Side-chain substitutions in a minibinder against an AidB-like acyl-CoA dehydrogenase

This site asks a binder to satisfy two kinds of surface: exposed β-strands, whose backbones need hydrogen-bond partners, and helices and loops that present largely nonpolar side chains. The target is the alkylation response protein AidB-like acyl-CoA dehydrogenase from Actinomycetes, possibly a single domain of it. All structures and changes in binding described here are computed, and none is confirmed by measurement.

Target sequence: MPPQMLHMILPRSDYEIVDDSWNVVGLRGTGSKDVIVKDAFVPSYRTMDAMKVMDGTAQREAGMTETLYLMPWSTMFPLGISSATIGIAEGALAAALDYQRERVNSSGDAIKDDPYVMYAIGEAAADINAARQELLANADRIFDMVDSGKEVSFEDRAAGRRTQVRAVWREVSAVDEIFARCGGNAARMDKPLQRYWRDVHVGQAHAIHVPTTVYHASALSSLGVDPQGPLRAMI

Starting binder, 79 residues: IRLNLYVRVSAFRIFFFDDDGDVVLVIYPKFFTLPDGRPVSVFLIEDLERGEDFLVVTVPVDPDDIDDDDVTIKVYADS

A model of the two together, with the target as the first chain:
């Protein structure tokens, strides 16, 4: 039997939180929390087939008929993570602009007159905006399909997932390029840009942003081939 | 299924808003791979409308194990 992606739901009484309150200046609310579960029993009624949640079946069986409840999980959940990652990339662009505004090059020339740096900033701004726009367009497309009562097929979901993954990878490449032009001093731990750079790479590394199975499943669907097993897990 | 878990959830928070712009749900996600190669997600969820918090752990399982009280899943992530 192939493995089943299973959601296990635990009430508050079944886990402990150790709040490791990191007083990180400038990024309050991003502190780590340790979650501990000690031999908790998860009965079957607190489990759910993740695939039925992803395709909207579980919601319909529960009588949740508003459009947002019927949206595929693969559209809505990754959008939250992808949008947060884009927000970090937008912050990185702003931080890079602030950092470069205060700088002159080693010859004393203003950074605004350096075509290499200005080119990189302009290109990154365009790529980050494109990533933002394609995420919004996919969300709107799927919403319109669900709102009008149309079926959202595996192929539709896979194309949307492809869009989400590519948007994040595009924006991370953009942040890499602008970070590369800020010099070694920007890498110092007390500077804000290196934190954005690290955070956007953490977002990119998120399991829902791994491109291999998503792109493969999308391509198979375009050929009329129904993806099997692990190729379905992230769609 | 019985669960044992120790993970440090993500520094990122995901906010969901209602039509009035009020935050109704906050999620602290964590994704990683177990030593045996299985992908795992852990979501610490704060449901502000209901005033309830809960944990959702998602992992591939053998379908035969779902109703088995003797099966223990261990989920530990160091970083």
């Amino acid at each position: 039997m192939p493995p089943q992606m299973l959601h296990m739901i635990l009430p508050r009484s079944d886990y402990e939180i150790v709040d490791d309150s990191w007083n990180v200046v400038g990024l309050r609310g991003t502190g780590s929390k340790d979650v501990i579960v000690k031999d908790a029993f998860v009965p079957s009624y607190r489990t759910m087939d993740a695939m039925k949640v992803m395709d909207g079946t579980a919601q319909r069986e529960a009588g949740m008929t508003e459009t947002l409840y019927l949206m595929p999980w693969s559209t809505m959940f990754p959008l939250g993570i992808s949008s947060a990652t884009i927000g970090i990339a937008e912050g990185a662009l702003a931080a890079a602009l602030d950092y470069q505004r205060e700088r002159v090059n080693s010859s004393g020339d203003a950074i605004k007159d350096d075509p290499y740096v200005m080119y990189a900033i302009g290109e990154a701004a365009a790529d980050i905006n494109a990533a933002r726009q394609e995420l919004l367009a996919n969300a709107d497309r799927i919403f319109d399909m669900v709102d009008s009562g149309k079926e959202v097929s595996f192929e539709d979901r896979a194309a949307g997932r492809r869009t989400q993954v590519r948007a994040v990878w595009r924006e991370v490449s953009a942040v890499d390029e602008i970070f590369a032009r800020c010099g070694g001093n920007a890498a110092r731990m007390d500077k804000p840009l290196q934190r954005y750079w690290r955070d956007v790479h953490v977002g990119q590394a998120h399991a829902i942003h791994v491109p291999t199975t998503v792109y493969h499943a999308s391509a198979l669907s375009s050929l009329g081939v129904d993806p099997q097993g692990p190729l379905r897990a992230m769609i | 299924i019985r669960l044992n878990l120790y993970v440090r959830v993500s520094a990122f928070r995901i906010f969901f808003f209602d039509d009035d712009g009020d935050v109704v749900l906050v999620i602290y996600p964590k994704f990683f791979t177990l030593p045996d190669g299985r992908p795992v997600s852990v979501f610490l969820i704060e449901d502000l409308e209901r005033g309830e918090d809960f944990l959702v752990v998602t992992v591939p399982v053998d379908p035969d194990d779902i109703d088995d009280d003797d099966v223990t899943i261990k989920v530990y992530a160091d970083s």

The binder's first strand pairs with the target backbone between K33 and V42, and its fifth strand pairs between target Q4 and L10. Each round makes substitutions in the template, the best design so far, and is compared with it.

Round 1. Y6R, V9L and R38W enter together. Binder Y6 touches target D34 and I36, V9 lies against target K33, and R38 has no consistent partner. The variant is predicted to bind better and becomes the template. R6 turns a hydrogen bond with D34 into a salt bridge, L9 reaches target V35, and W38 covers target P3, M5, G229, P230 and A233. Burial of this nonpolar patch plausibly contributes, although no substitution is isolated.

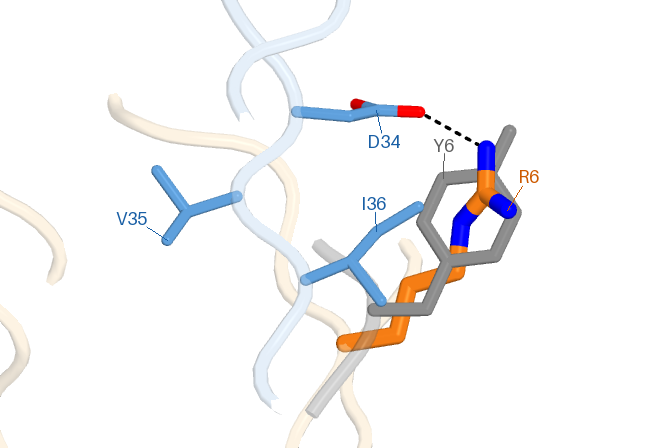
Y6R beside target D34, V35 and I36, with the old side chain gray, the new one orange and target residues blue. Here and below, any dashes link polar atoms that lie close in one sampled model; some don't hold up in repeat predictions, and the text doesn't count them.

Round 2. F12N and F43N replace two aromatic residues. Binder F12 contacts target I81, A84, G203 and H206, while F43 contacts target W73 and F77. Predicted binding is essentially unchanged, and the template stays. Neither asparagine holds a lasting contact, and the structure does not explain why losing both rings costs so little.

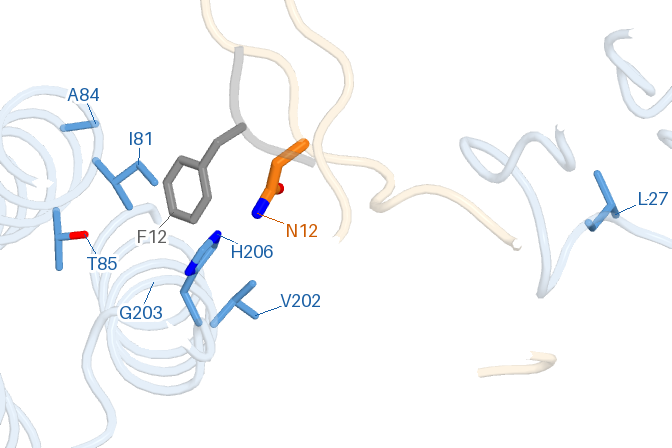
F12N with nearby target residues including I81, A84, G203 and H206.

Round 3. I14L alters a residue touching target F77, and L44V shortens one touching target Y15 and I17. No clear change in binding is predicted, so neither is kept. L14 still meets F77, and V44 trades Y15 for target V35. These aliphatic exchanges appear to offer equivalent packing.

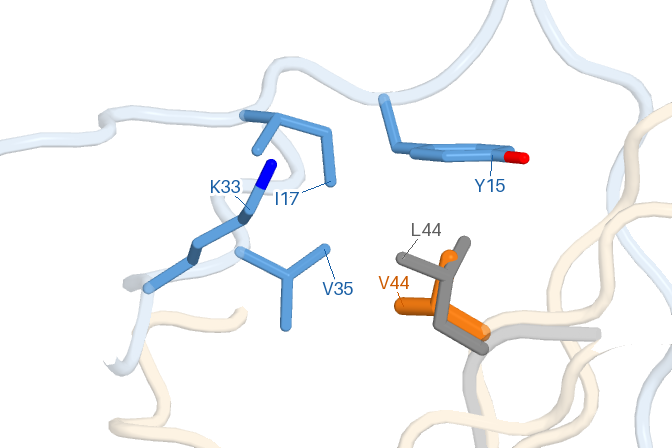
L44V with target Y15, I17, K33 and V35.

Round 4. F12W enlarges the ring that faces target I81, A84, G203 and H206. Predicted binding stays about level, and F12 remains. Tryptophan touches the same residues, suggesting that its extra area finds nothing more to bury.

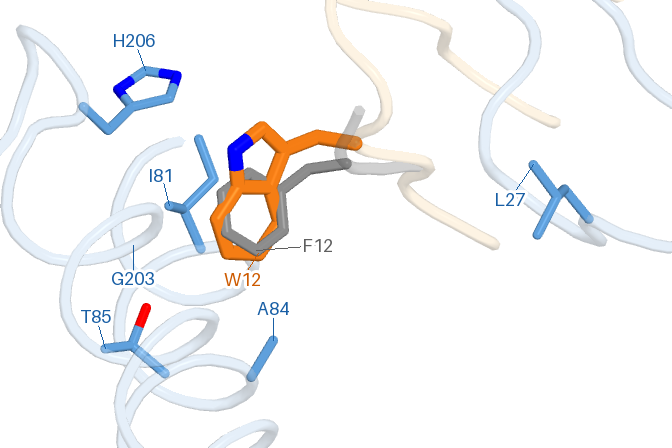
F12W among target residues including I81, A84, G203 and H206.

Round 5. I1V and V57I change residues whose backbones hydrogen-bond to target V42 and M8, respectively; V57 also rests against the M8 side chain. The pair is expected neither to help nor to hurt and is set aside. Both backbone pairings survive, and I57 adds target L10 while keeping M8. Either β-branched residue seems to suit these strand positions.

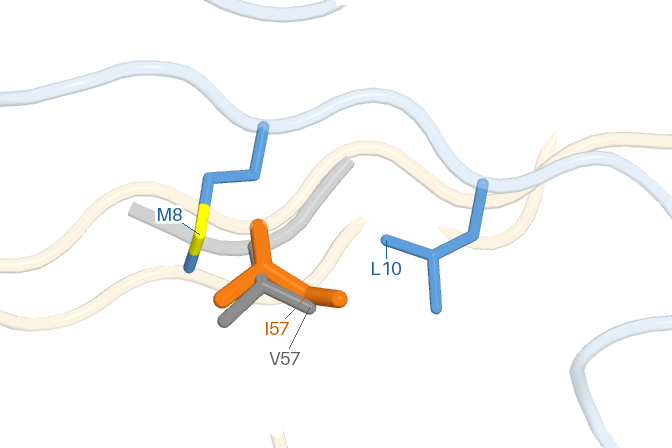
V57I beside target M8 and L10.

Round 6. N4D changes a residue that contacts target D39 and bonds to its backbone, and W38N replaces the ring over target P3, M5, G229, P230 and A233. This design is predicted to bind worse and is dropped. N38 only grazes P3, while D4 keeps the hydrogen bond but loses its packing against D39. Uncovering the nonpolar patch and placing two acids close together could each be responsible.

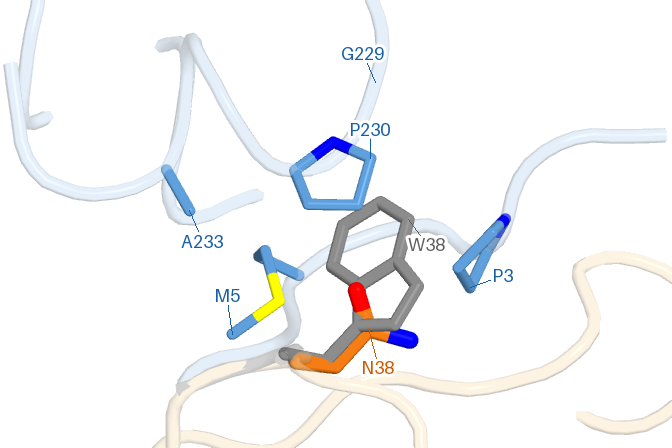
W38N with target P3, M5, G229, P230 and A233.

Round 7. I14F is made alone, at a position whose isoleucine touches only target F77 in the template. Predicted binding is improved, and the variant becomes the template. F14 spans target F77, G80 and I81. Because glycine leaves room on a helix surface, a flat ring can probably cover this spot more fully than isoleucine or the leucine of round 3.

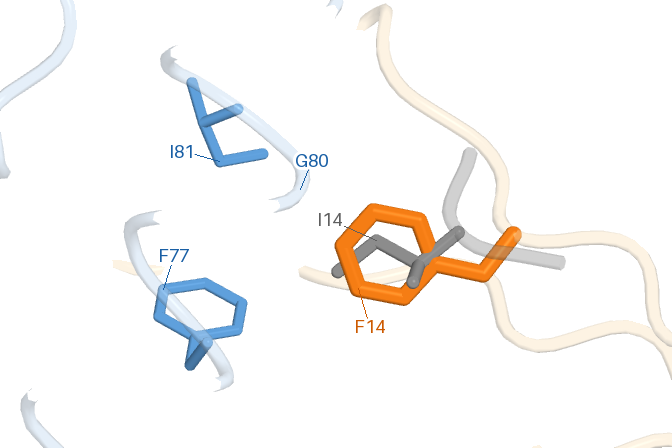
I14F against target F77, G80 and I81.

Round 8. W38E puts an acid in place of the ring on the target's P3/M5/P230 patch, and D67L changes a residue in marginal contact with target S44. The variant is predicted to bind much worse and is discarded. E38 finds no stable partner, L67 remains peripheral, and binder P39 loses target M234. A carboxylate is a poor match for proline and methionine, making position 38 the likelier cause.

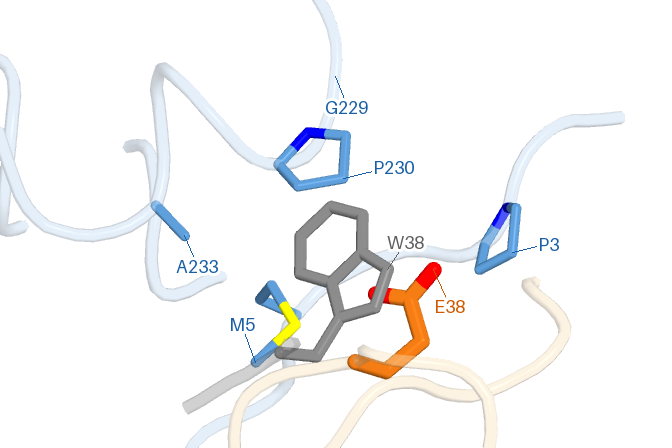
W38E with target P3, M5, G229, P230 and A233.

Round 9. R8K, W38R and L55I are combined. Binder R8 forms salt bridges with target D20 and D34, W38 covers its nonpolar patch, and L55 contacts target Y15 and V35. Predicted binding is sharply reduced, and the template stands. K8 retains only D34, R38 makes no lasting contact, and I55 keeps its partners while adding packing with target L10. The lost ring and lost salt bridge are both plausible causes.

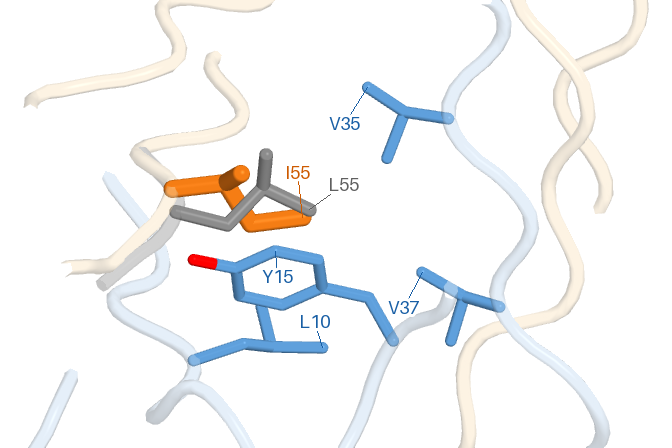
L55I among target L10, Y15, V35 and V37.

Round 10. R2H, F12Y and F31M come together. Binder R2 forms a salt bridge with target D39, F12 touches target L27 besides its earlier partners, and F31 contacts target W73, F77, H206, A207, I208 and M234. Predicted binding is about the same, and none is carried forward. H2 hydrogen-bonds to D39, Y12 bonds to target T85 and the G203 backbone, and M31 gives up A207 and I208. Gains may offset losses, or each change may matter little.

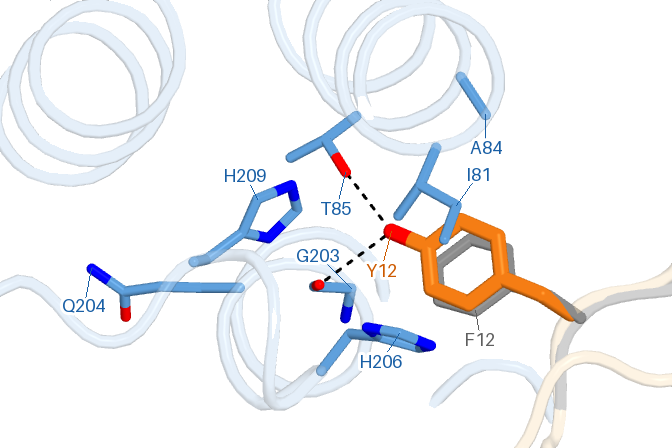
F12Y with target residues including I81, A84, T85, G203 and H206.

Round 11. L25A shortens a residue with no regular target contact, and P29E replaces a proline touching target F77. The pair is expected to help, and both enter the template. A25 remains out of contact, whereas E29 keeps F77 and both touches and hydrogen-bonds to target H206. That bond is a reasonable explanation, as is removing proline from a strand, but a contribution from L25A cannot be excluded.

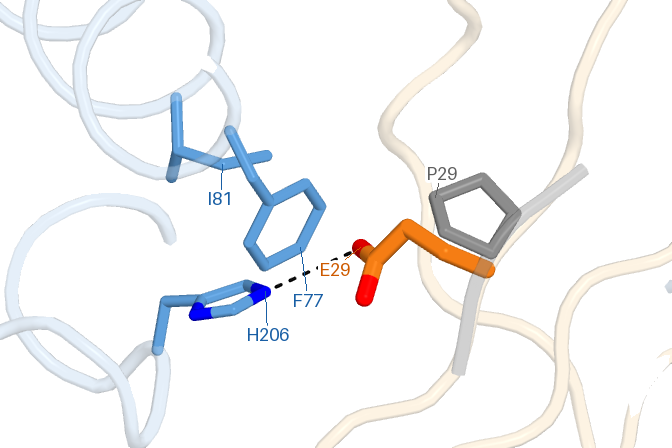
P29E near target F77, I81 and H206.

Round 12. L5Y changes a residue lying against target V35 and V37, and D67I changes one at the fringe of target S44. A large reduction in binding is predicted, so the template is retained. Y5 keeps V37 but loses V35, I67 has no consistent contact, and binder V57 loses its packing with target M8. The ring may fit poorly between the paired strands, though D67I could share the cost.

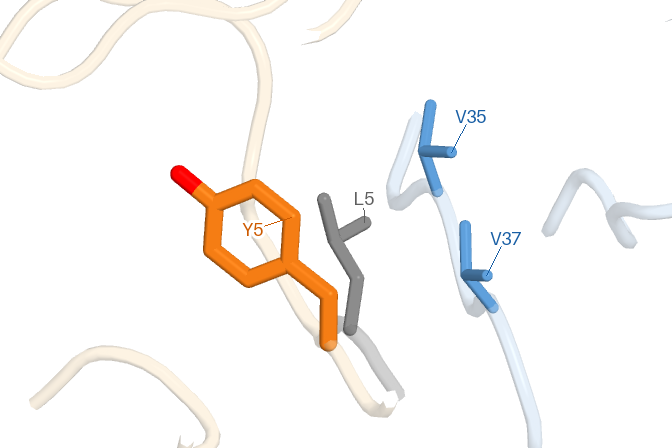
L5Y beside target V35 and V37.

Round 13. V7H, G37L and V57L are introduced. Binder V7 pairs with the backbone of target V35, G37 skims target P230, and V57 sits against target M8. The combination is expected to hurt considerably and is not kept. Backbone pairing persists at both strand-pairing sites and L37 packs against P230, but L57 shifts its side-chain contact from M8 to target L10. Binder L3 also loses target V37. Disturbed packing along the paired strands is possible, with no single substitution identifiable as the cause.

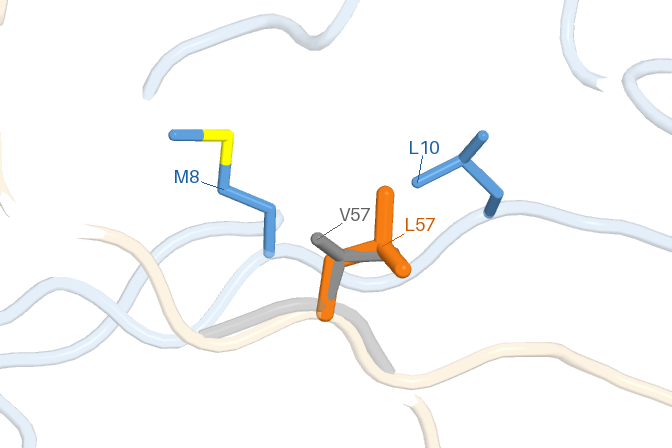
V57L beside target M8 and L10.

Round 14. L9M alters a loop residue touching target K33 and V35. Predicted binding is effectively unchanged, and leucine stays. Methionine preserves both contacts and the backbone bond to K33, consistent with its similar size and nonpolar character.

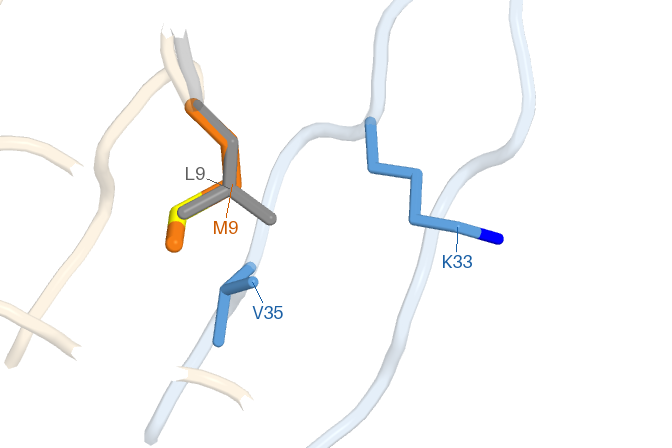
L9M beside target K33 and V35.

Round 15. L5F replaces the leucine against target V35 and V37, and V61I extends a residue touching target L6. The design is predicted to bind worse and is left behind. I61 keeps its contacts, but F5 loses V35 and binder V57 loses its packing with target M8, as in round 12. The repetition suggests that an aromatic ring fits position 5 poorly, even without a hydroxyl.

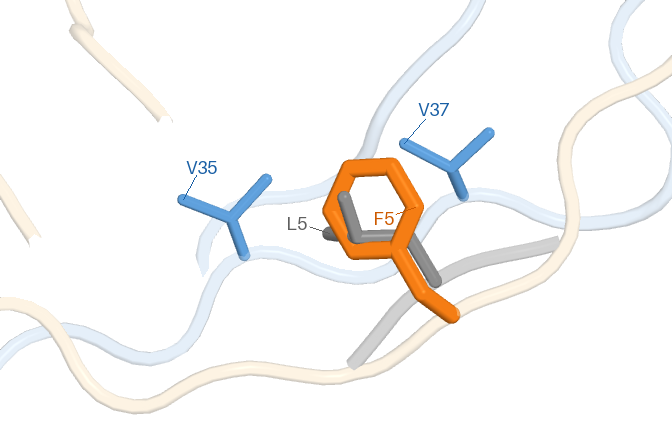
L5F beside target V35 and V37.

Round 16. F15V, E29P and W38N are made together. Binder F15 has no persistent target contact, E29 engages target F77 and H206, and W38 covers the P3/M5/P230 patch. Predicted binding is greatly reduced, and the template is kept. V15 stays out of contact, P29 loses H206, and N38 merely brushes P3. The drop exceeds that of round 6, perhaps because two useful interactions disappear, although F15V might also affect the fold.

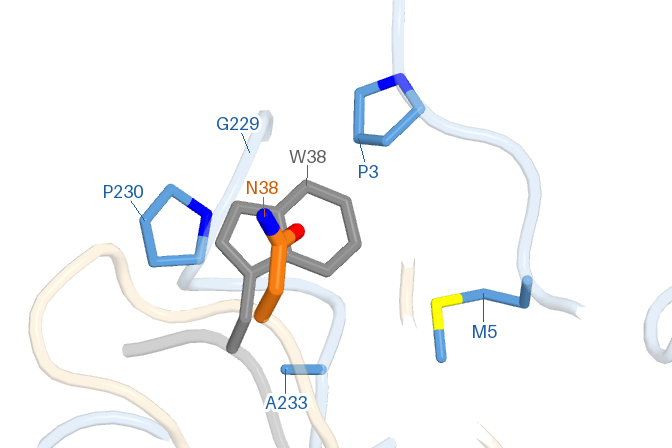
W38N with target P3, M5, G229, P230 and A233.

The best design is the template from round 11, carrying Y6R, V9L, I14F, L25A, P29E and R38W. It is predicted to bind far better than the starting binder, and its modelled interface is of high confidence.

Final binder: IRLNLRVRLSAFRFFFFDDDGDVVAVIYEKFFTLPDGWPVSVFLIEDLERGEDFLVVTVPVDPDDIDDDDVTIKVYADS

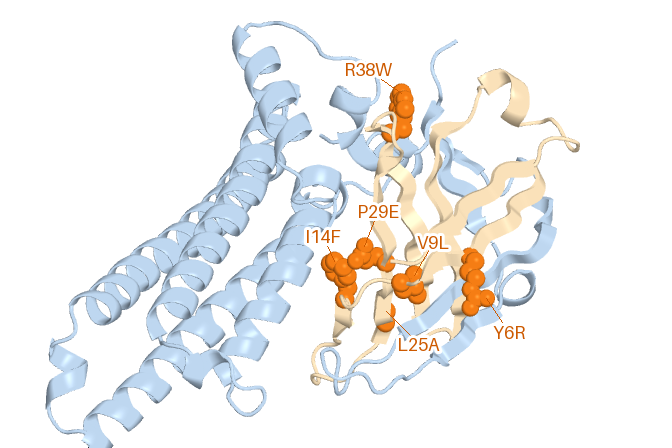
The final complex, with the target pale blue, the binder pale orange and side chains that differ from the start shown as orange spheres.

The predictions favor a binder that keeps both strand pairings, through binder positions 1–9 and 55–61, and covers the adjacent nonpolar surfaces. They favor phenylalanine at 14 over target F77, G80 and I81, the only improvement traced to a single substitution. Tryptophan is favored at 38 over target P3, M5 and P230: every variant with a polar or charged replacement has reduced predicted binding, though each carries other changes. The favored polar contacts, also inferred from combined substitutions, are arginines at 6 and 8 facing target D34 and glutamate at 29 facing target H206.

Along the strands, the predictions favor leucine at 5 against target V35 and V37, and valine or isoleucine at 57 against target M8. Position 9 accepts leucine or methionine, and position 12 tolerates varied side chains despite its contacts. The changes to avoid are an aromatic ring at 5, a polar residue at 38 and, more tentatively, proline at 29 or combinations that pull position 57 away from target M8.